Researcher: The target is a twin-arginine translocation signal domain-containing protein from Halobacteria: MTGSDPTSRRRVLTTLGTGIAAAAAGCLGSQDGLGGQPTYEDGTVSGINESNASNRSASEMTTASSLAQQEPSSSVTPLDPISLRSHEFVVESGYLGSTIQGTVENTGSDRIQTVEVRTRVYDDAGNMLGRYLASTGDLNGGSTWEFQVIVLEAPSDVASYDITVLGTPS

The starting design is an 82-residue minibinder: QEENLSPKERRRYLKELVKILLSQMREARRRFREENPNFSMQNPEDREKVLRELRKKLEELSDEYPESVLRETFRIIKEYLQ

Here is the predicted structure of the unmutated complex.
């Protein structure tokens, strides 16, 4: 099985609690073609209106763009002890702007050297607008990380997103 | 000297400095992780070690960038690492 498994986006058409699962999560395939493929969980964007949908200034966009230029790690993969406990789309003021925020827990006993949250954002036609990530180091067993992913699109342009969490294997 | 910075020049410096400091942050994290198996960015004391390394990097850059942009960039990165 190659890395061309698009079903995760299509199978999650319902609310966060139900779409599920797709349980597809149960059997991740290989690297570079099979298994190790991340399973993305869907998220929706709601509550955005003109009064809370601020756009970044040019200076704020420069800051946000610079902070958002993070490269995905080649050493991370889906891991069983990493739990994506929550996520939601949040509009902040200033350079932060559009964000995806939530929590990740290391439910195992071993420290995870790198934890990386990856997101993809979409317009109302389902076109991918961009890919954004956040990472942290050395998440101890039993600990949680409150993540914040900077999204460069204006809040009104983002209709939905999906998200996954990866870590370095021990 | 800062009085002569156009908004476009200030944004260019900020873009360059954010890139430099994020690179330095990743390098500092890597080093501290190698030296201390319990190092964690979730630990405020360990984050402060990283911030001190970023401050040292800014001191190395003090002849290349205006002070106001160096201070602004550090504030942004410190807030970002929260």
């Amino acid at each position: 099985m190659t890395g061309s498994d698009p079903t995760s986006r299509r199978r999650v058409l319902t609310t966060l609690g139900t779409g599920i699962a797709a349980a597809a999560a149960g059997c991740l395939g290989s690297q570079d073609g099979l298994g190790g493929q991340p399973t993305y969980e869907d998220g929706t964007v709601s509550g955005i209106n003109e009064s809370n949908a601020s756009n970044r200034s040019a200076s704020e966009m420069t800051t946000a763009s610079s902070l958002a230029q993070q490269e995905p790690s080649s050493s991370v993969t889906p891991l069983d002890p990493i739990s994506l406990r929550s996520h939601e789309f949040v509009v902040e003021s200033g350079y932060l702007g559009s964000t995806i925020q939530g929590t990740v827990e290391n439910t195992g006993s071993d420290r995870i050297q790198t934890v990386e949250v990856r997101t993809r954002v979409y317009d109302d036609a389902g076109n991918m607008l961009g890919r954004y990530l956040a990472s942290t180091g050395d998440l101890n067993g039993g600990s949680t990380w409150e993540f914040q992913v900077i999204v460069l699109e204006a809040p009104s342009d983002v209709a939905s997103y999906d998200i996954t969490v990866l870590g370095t294997p021990s | 000297q800062e009085e002569n910075l156009s908004p476009k020049e200030r944004r260019r410096y900020l873009k360059e400095l954010v890139k430099i400091l994020l690179s330095q942050m990743r390098e500092a994290r890597r080093r501290f992780r190698e030296e201390n198996p319990n190092f964690s960015m979730q630990n405020p004391e360990d984050r402060e070690k990283v911030l001190r390394e970023l401050r040292k990097k800014l001191e190395e850059l003090s002849d290349e960038y205006p002070e106001s942009v160096l201070r602004e960039t550090f504030r942004i990165i410190k807030e970002y690492l929260q």

Where do they meet?

Modeller: Binder helices 1 and 3 lie against a helical target surface running from A58 to L67, and helix 3 also reaches target Y95. The end of helix 1 and the following loop meet a second patch around target T136, D138 and L139. Every structure and effect here is computed by a model rather than measured.

Researcher: Binder R11 rests on target A58, S59 and T62, while binder Q42 hydrogen-bonds to T136 and touches L139. With R11L+Q42S, would predicted binding suffer?

Modeller: Yes, it would. The model cannot place this variant reliably. Both side chains get shorter and may fall short of their partners, but this step cannot separate their effects.

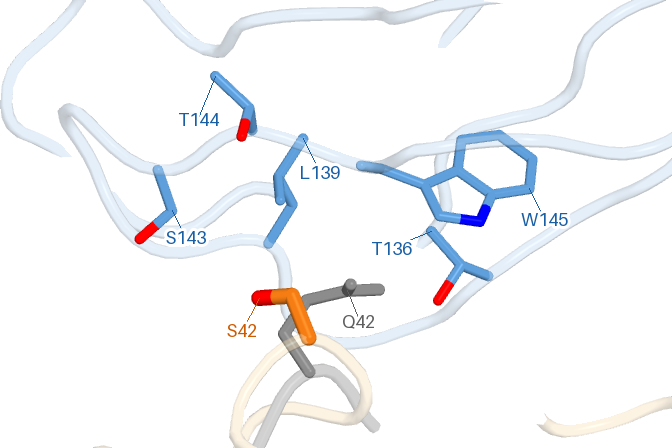
Q42S is shown near target T136, L139 and W145, with the old side chain gray, the new one orange and target residues blue. Only one of the repeated predictions is pictured each time, with dashes for its possible hydrogen bonds; the text counts only contacts that most of the models share.

Researcher: Binder L14 touches target T63, and binder E79 hydrogen-bonds to Y95 and lies against it. If the incumbent, still the starting design, acquires L14K+E79M, which way does modelled binding move?

Modeller: Downward, most likely, with no dependable pose. Putting a charge where leucine meets T63 may be costly, though E79M could contribute.

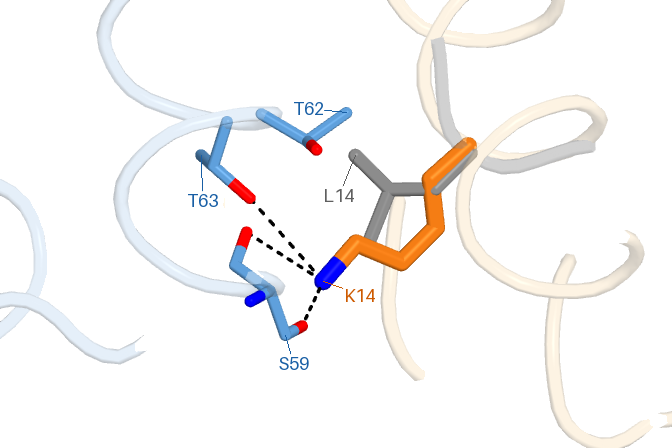
L14K is shown with target S59, T62 and T63.

Researcher: Binder V18 sits against target S66 and L67, and binder S40 hydrogen-bonds to the D138 backbone. Assume V18A+S40K. Is binding predicted to drop?

Modeller: Yes, it is predicted to drop sharply, and the placement becomes uncertain. Alanine may leave a hollow beside L67, or lysine may fit the loop poorly.

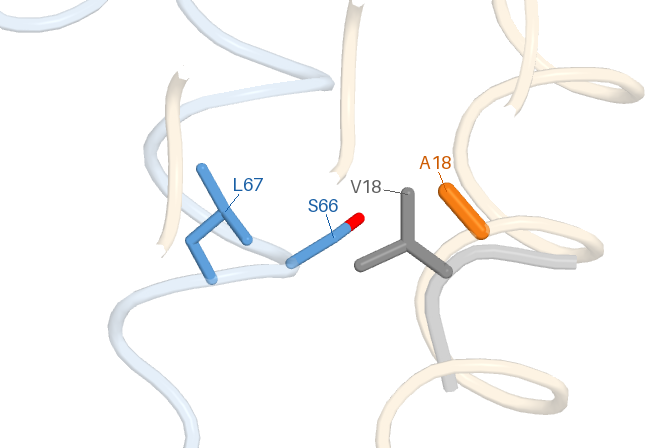
V18A is overlaid on the earlier pose beside target S66 and L67.

Researcher: Back to binder E79 on helix 3, with its hydrogen bond to target Y95. Would E79K alone hurt predicted binding?

Modeller: No, binding is actually predicted to improve, and E79K joins the incumbent. Lysine still leans on Y95 but gives up the hydrogen bond. Its long, positively tipped chain may suit the aromatic ring better than a carboxylate does.

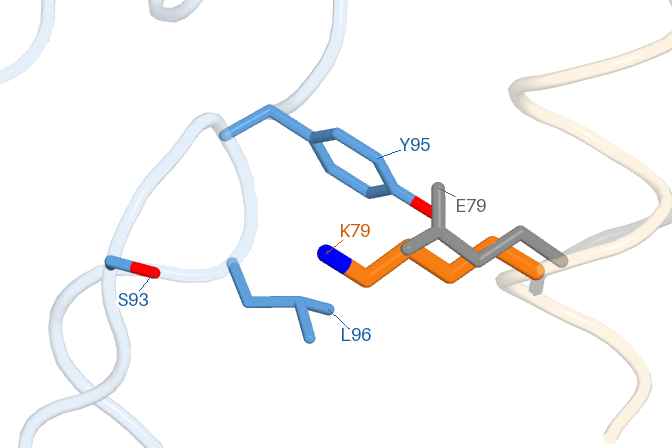
E79K is shown with target S93, Y95 and L96.

Researcher: Binder Q42, in the loop, now touches target W145 as well as L139 and keeps its bond to T136. Where does Q42S alone send computed binding?

Modeller: Steeply downward, most likely. No trustworthy pose emerges. Serine can hydrogen-bond too, so glutamine's reach and shape probably matter.

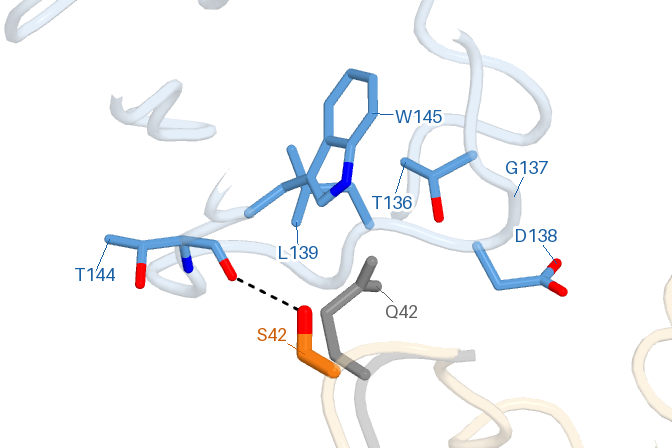
Q42S is shown with target T136, L139 and W145.

Researcher: On helix 1, binder R29 grazes target T136, G137 and D138, while binder R33 contacts Q113 and forms a salt bridge with D138. Given R29L+R33L, is binding predicted to fall?

Modeller: Yes, by a large margin, and the model finds no convincing arrangement. Leucine cannot pair with aspartate, so losing the bridge is a plausible cause, although neither swap is tested alone.

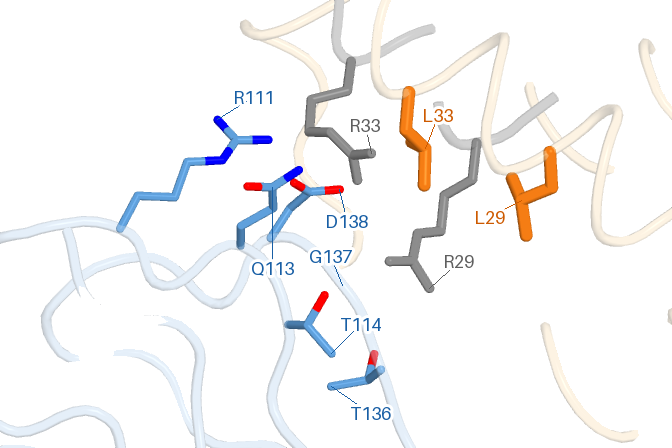
R29L+R33L is overlaid on the earlier pose near target Q113, T136 and D138.

Researcher: Binder I77, on helix 3, only brushes target L67. Would I77F weaken predicted binding?

Modeller: No, it would greatly improve in the model, and I77F is carried forward. Phenylalanine settles against L67, although binder Y80 loses contact with target I150. The larger hydrophobic side chain probably fills space that isoleucine leaves open.

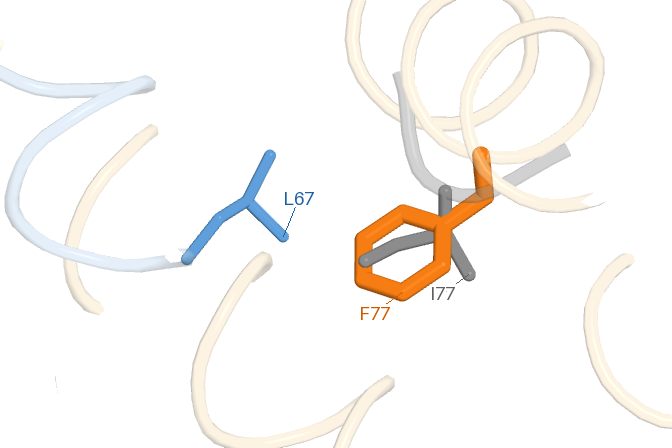
I77F is shown beside target L67.

Researcher: Binder L22, on helix 1, and F77 both press on target L67. If the incumbent takes L22Y+F77Y, which way does expected binding go?

Modeller: Probably nowhere, so the incumbent stands. Both tyrosines contact L67, and Y22 also touches and hydrogen-bonds to target Q70, while binder R11 loses T62. The hydroxyls seem tolerated, or gains and losses may cancel.

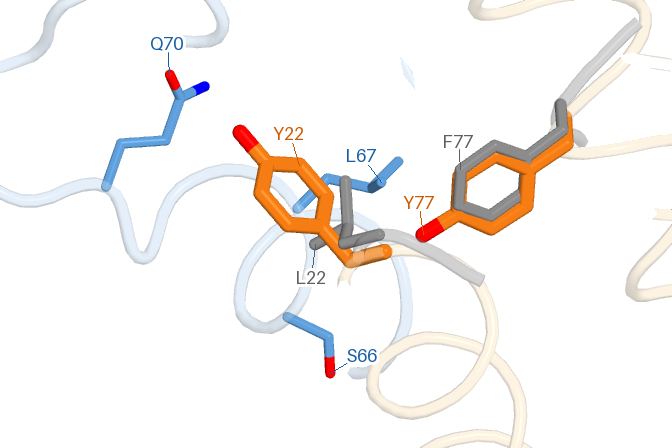
L22Y+F77Y is shown with target S66, L67 and Q70.

Researcher: Assume L22I instead, at that same contact with target L67. Is binding predicted to drop?

Modeller: No, it is predicted to stay about level, and leucine is kept. The pose shifts, yet isoleucine still meets L67, suggesting that a similar hydrophobic side chain can do the job.

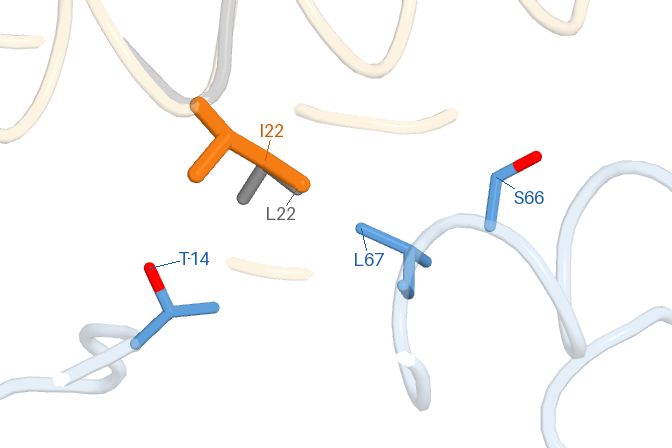
L22I is shown near target T14, S66 and L67, with the old binder overlaid on the new pose.

Researcher: Binder N4, in a loop, and M25, on helix 1, have no consistent contact with the target. Would modelled binding suffer with N4E+M25K?

Modeller: No, it is predicted to improve, and both swaps enter the incumbent. Neither new residue holds a target contact. Elsewhere, binder R29 gains a salt bridge with target D138, and binder S40 loses its bond to that residue's backbone. The effect may be indirect, and the contacts do not reveal which swap is responsible.

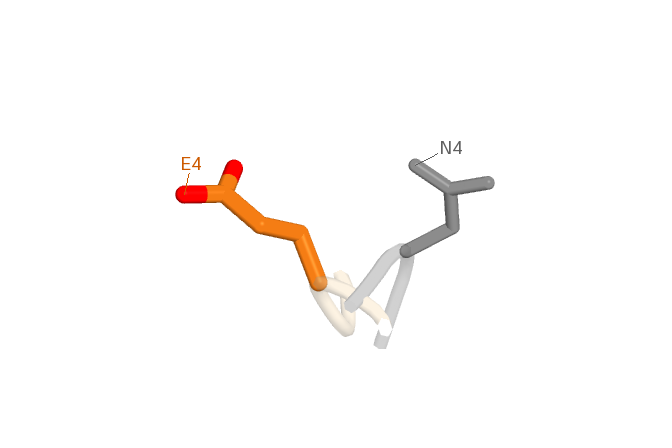
N4E is shown with no target residue near enough to draw.

Researcher: Binder L22 still lies against target L67. With L22F, where does predicted binding head?

Modeller: Far downward, most likely. Phenylalanine contacts Q70 instead of L67. Binder R11 loses target A58 and S59, and binder K79 loses a hydrogen bond to the S93 backbone. New contacts from binder S40, I76 and Y80 evidently do not compensate. Ring size alone is a poor explanation, since tyrosine is tolerated alongside F77Y. Keeping L67, as leucine, isoleucine and tyrosine all do, may be the distinction.

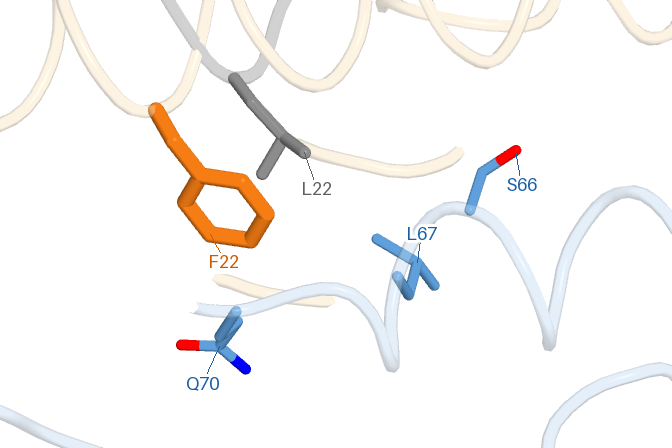
L22F is shown with target S66, L67 and Q70.

Researcher: In the incumbent, R11 lies across target A58, S59 and T62, and R29 pairs with target D138. Suppose R11Y+R29T. Is binding predicted to decline?

Modeller: Yes, severely, leaving no reliable pose. Threonine cannot keep the salt bridge, and a rigid ring may fit poorly where flexible arginine lies. Either could account for it.

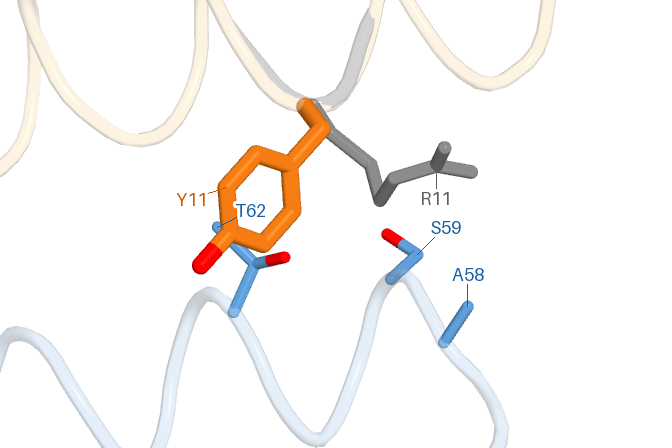
R11Y is overlaid on the earlier pose beside target A58, S59 and T62.

Researcher: Binder N38, in the loop, skims target R111. Would N38D harm computed binding?

Modeller: No, it should hold about steady, and the swap is not kept. The aspartate lightly touches target N140 and forms no salt bridge with R111, while binder P37 loses its backbone hydrogen bond to R111. This edge of the site seems to contribute little.

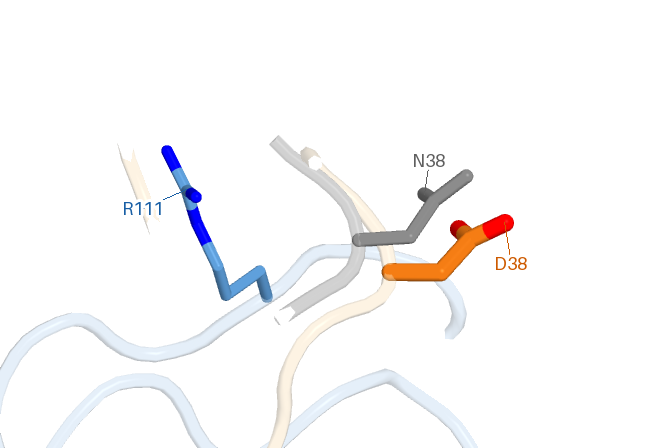
N38D is shown beside target R111.

Researcher: Binder S40 now only grazes target D138 and N140, while binder Q42 holds T136, L139 and W145. Which direction does predicted binding take with S40A+Q42K?

Modeller: Strongly downward, most likely, and the binder's position is unresolved. Losing glutamine is the likelier cause given Q42S, but S40A may share the blame.

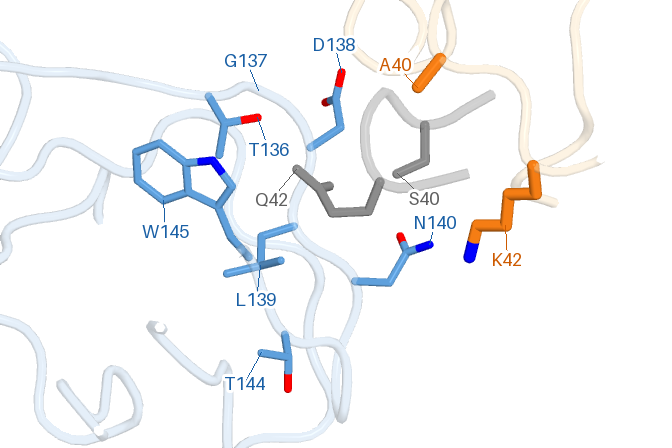
S40A+Q42K is overlaid on the earlier pose near target T136, D138, L139 and W145.

Researcher: Assume Q42R alone, replacing the glutamine that bonds to target T136 and touches L139 and W145. Is binding predicted to drop?

Modeller: Yes, it is predicted to drop a long way. The pose shifts, and arginine keeps W145 and hydrogen-bonds to the target T144 backbone, but lets go of T136 and L139. This pocket seems to suit a neutral amide, which both donates and accepts hydrogen bonds, better than a longer, charged chain.

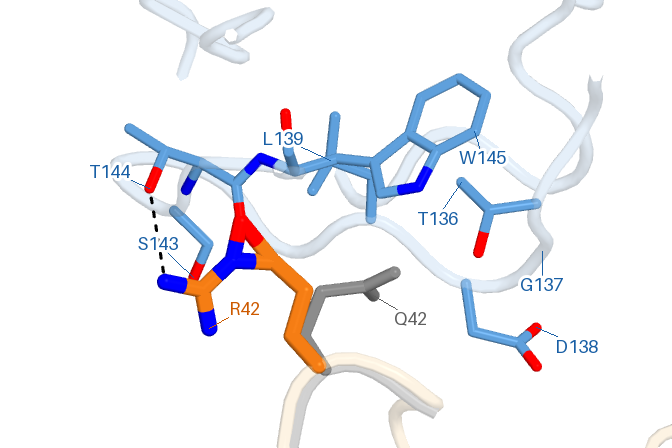
Q42R is shown with target T136, L139, T144 and W145.

Researcher: Which design comes out best overall?

Modeller: The one carrying N4E+M25K+I77F+E79K, predicted to bind far better than the start, with a confidently modelled interface: QEEELSPKERRRYLKELVKILLSQKREARRRFREENPNFSMQNPEDREKVLRELRKKLEELSDEYPESVLRETFRIFKKYLQ

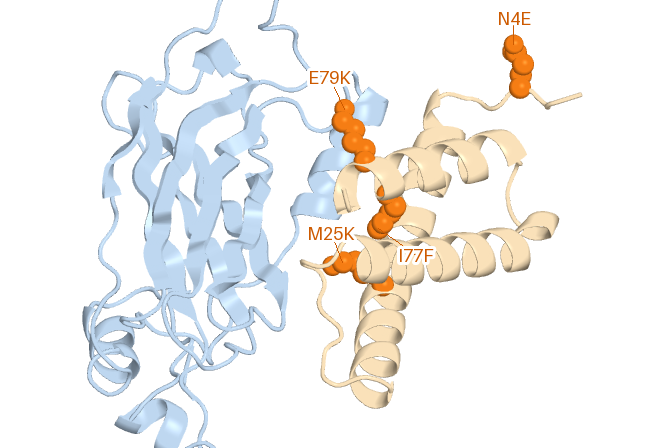
The final complex is shown with the target pale blue, the binder pale orange and the side chains that differ from the start as orange spheres.

Researcher: What does this target want from a binder?

Modeller: The predictions favor hydrophobic cover for target L67 from binder V18, L22, F77 and Y80, with phenylalanine at 77 giving the clearest single gain and leucine or isoleucine serving at 22. Near target Y95, where binder I76 also rests, they prefer lysine to glutamate at 79; in the final model it reaches target L96 and the S93 backbone.

At the second patch, they favor glutamine at binder 42 against target T136, L139 and W145. Arginines at 29 and 33 facing target D138 look worth keeping, as does R11 along the target helix, though that evidence comes from paired swaps, as does the support for V18, E4 and K25.

They argue against serine or arginine at 42 and phenylalanine at 22. Less certainly, they also disfavor lysine at 14 or 42, shrinking V18, and stripping away the positive charges beside target D138.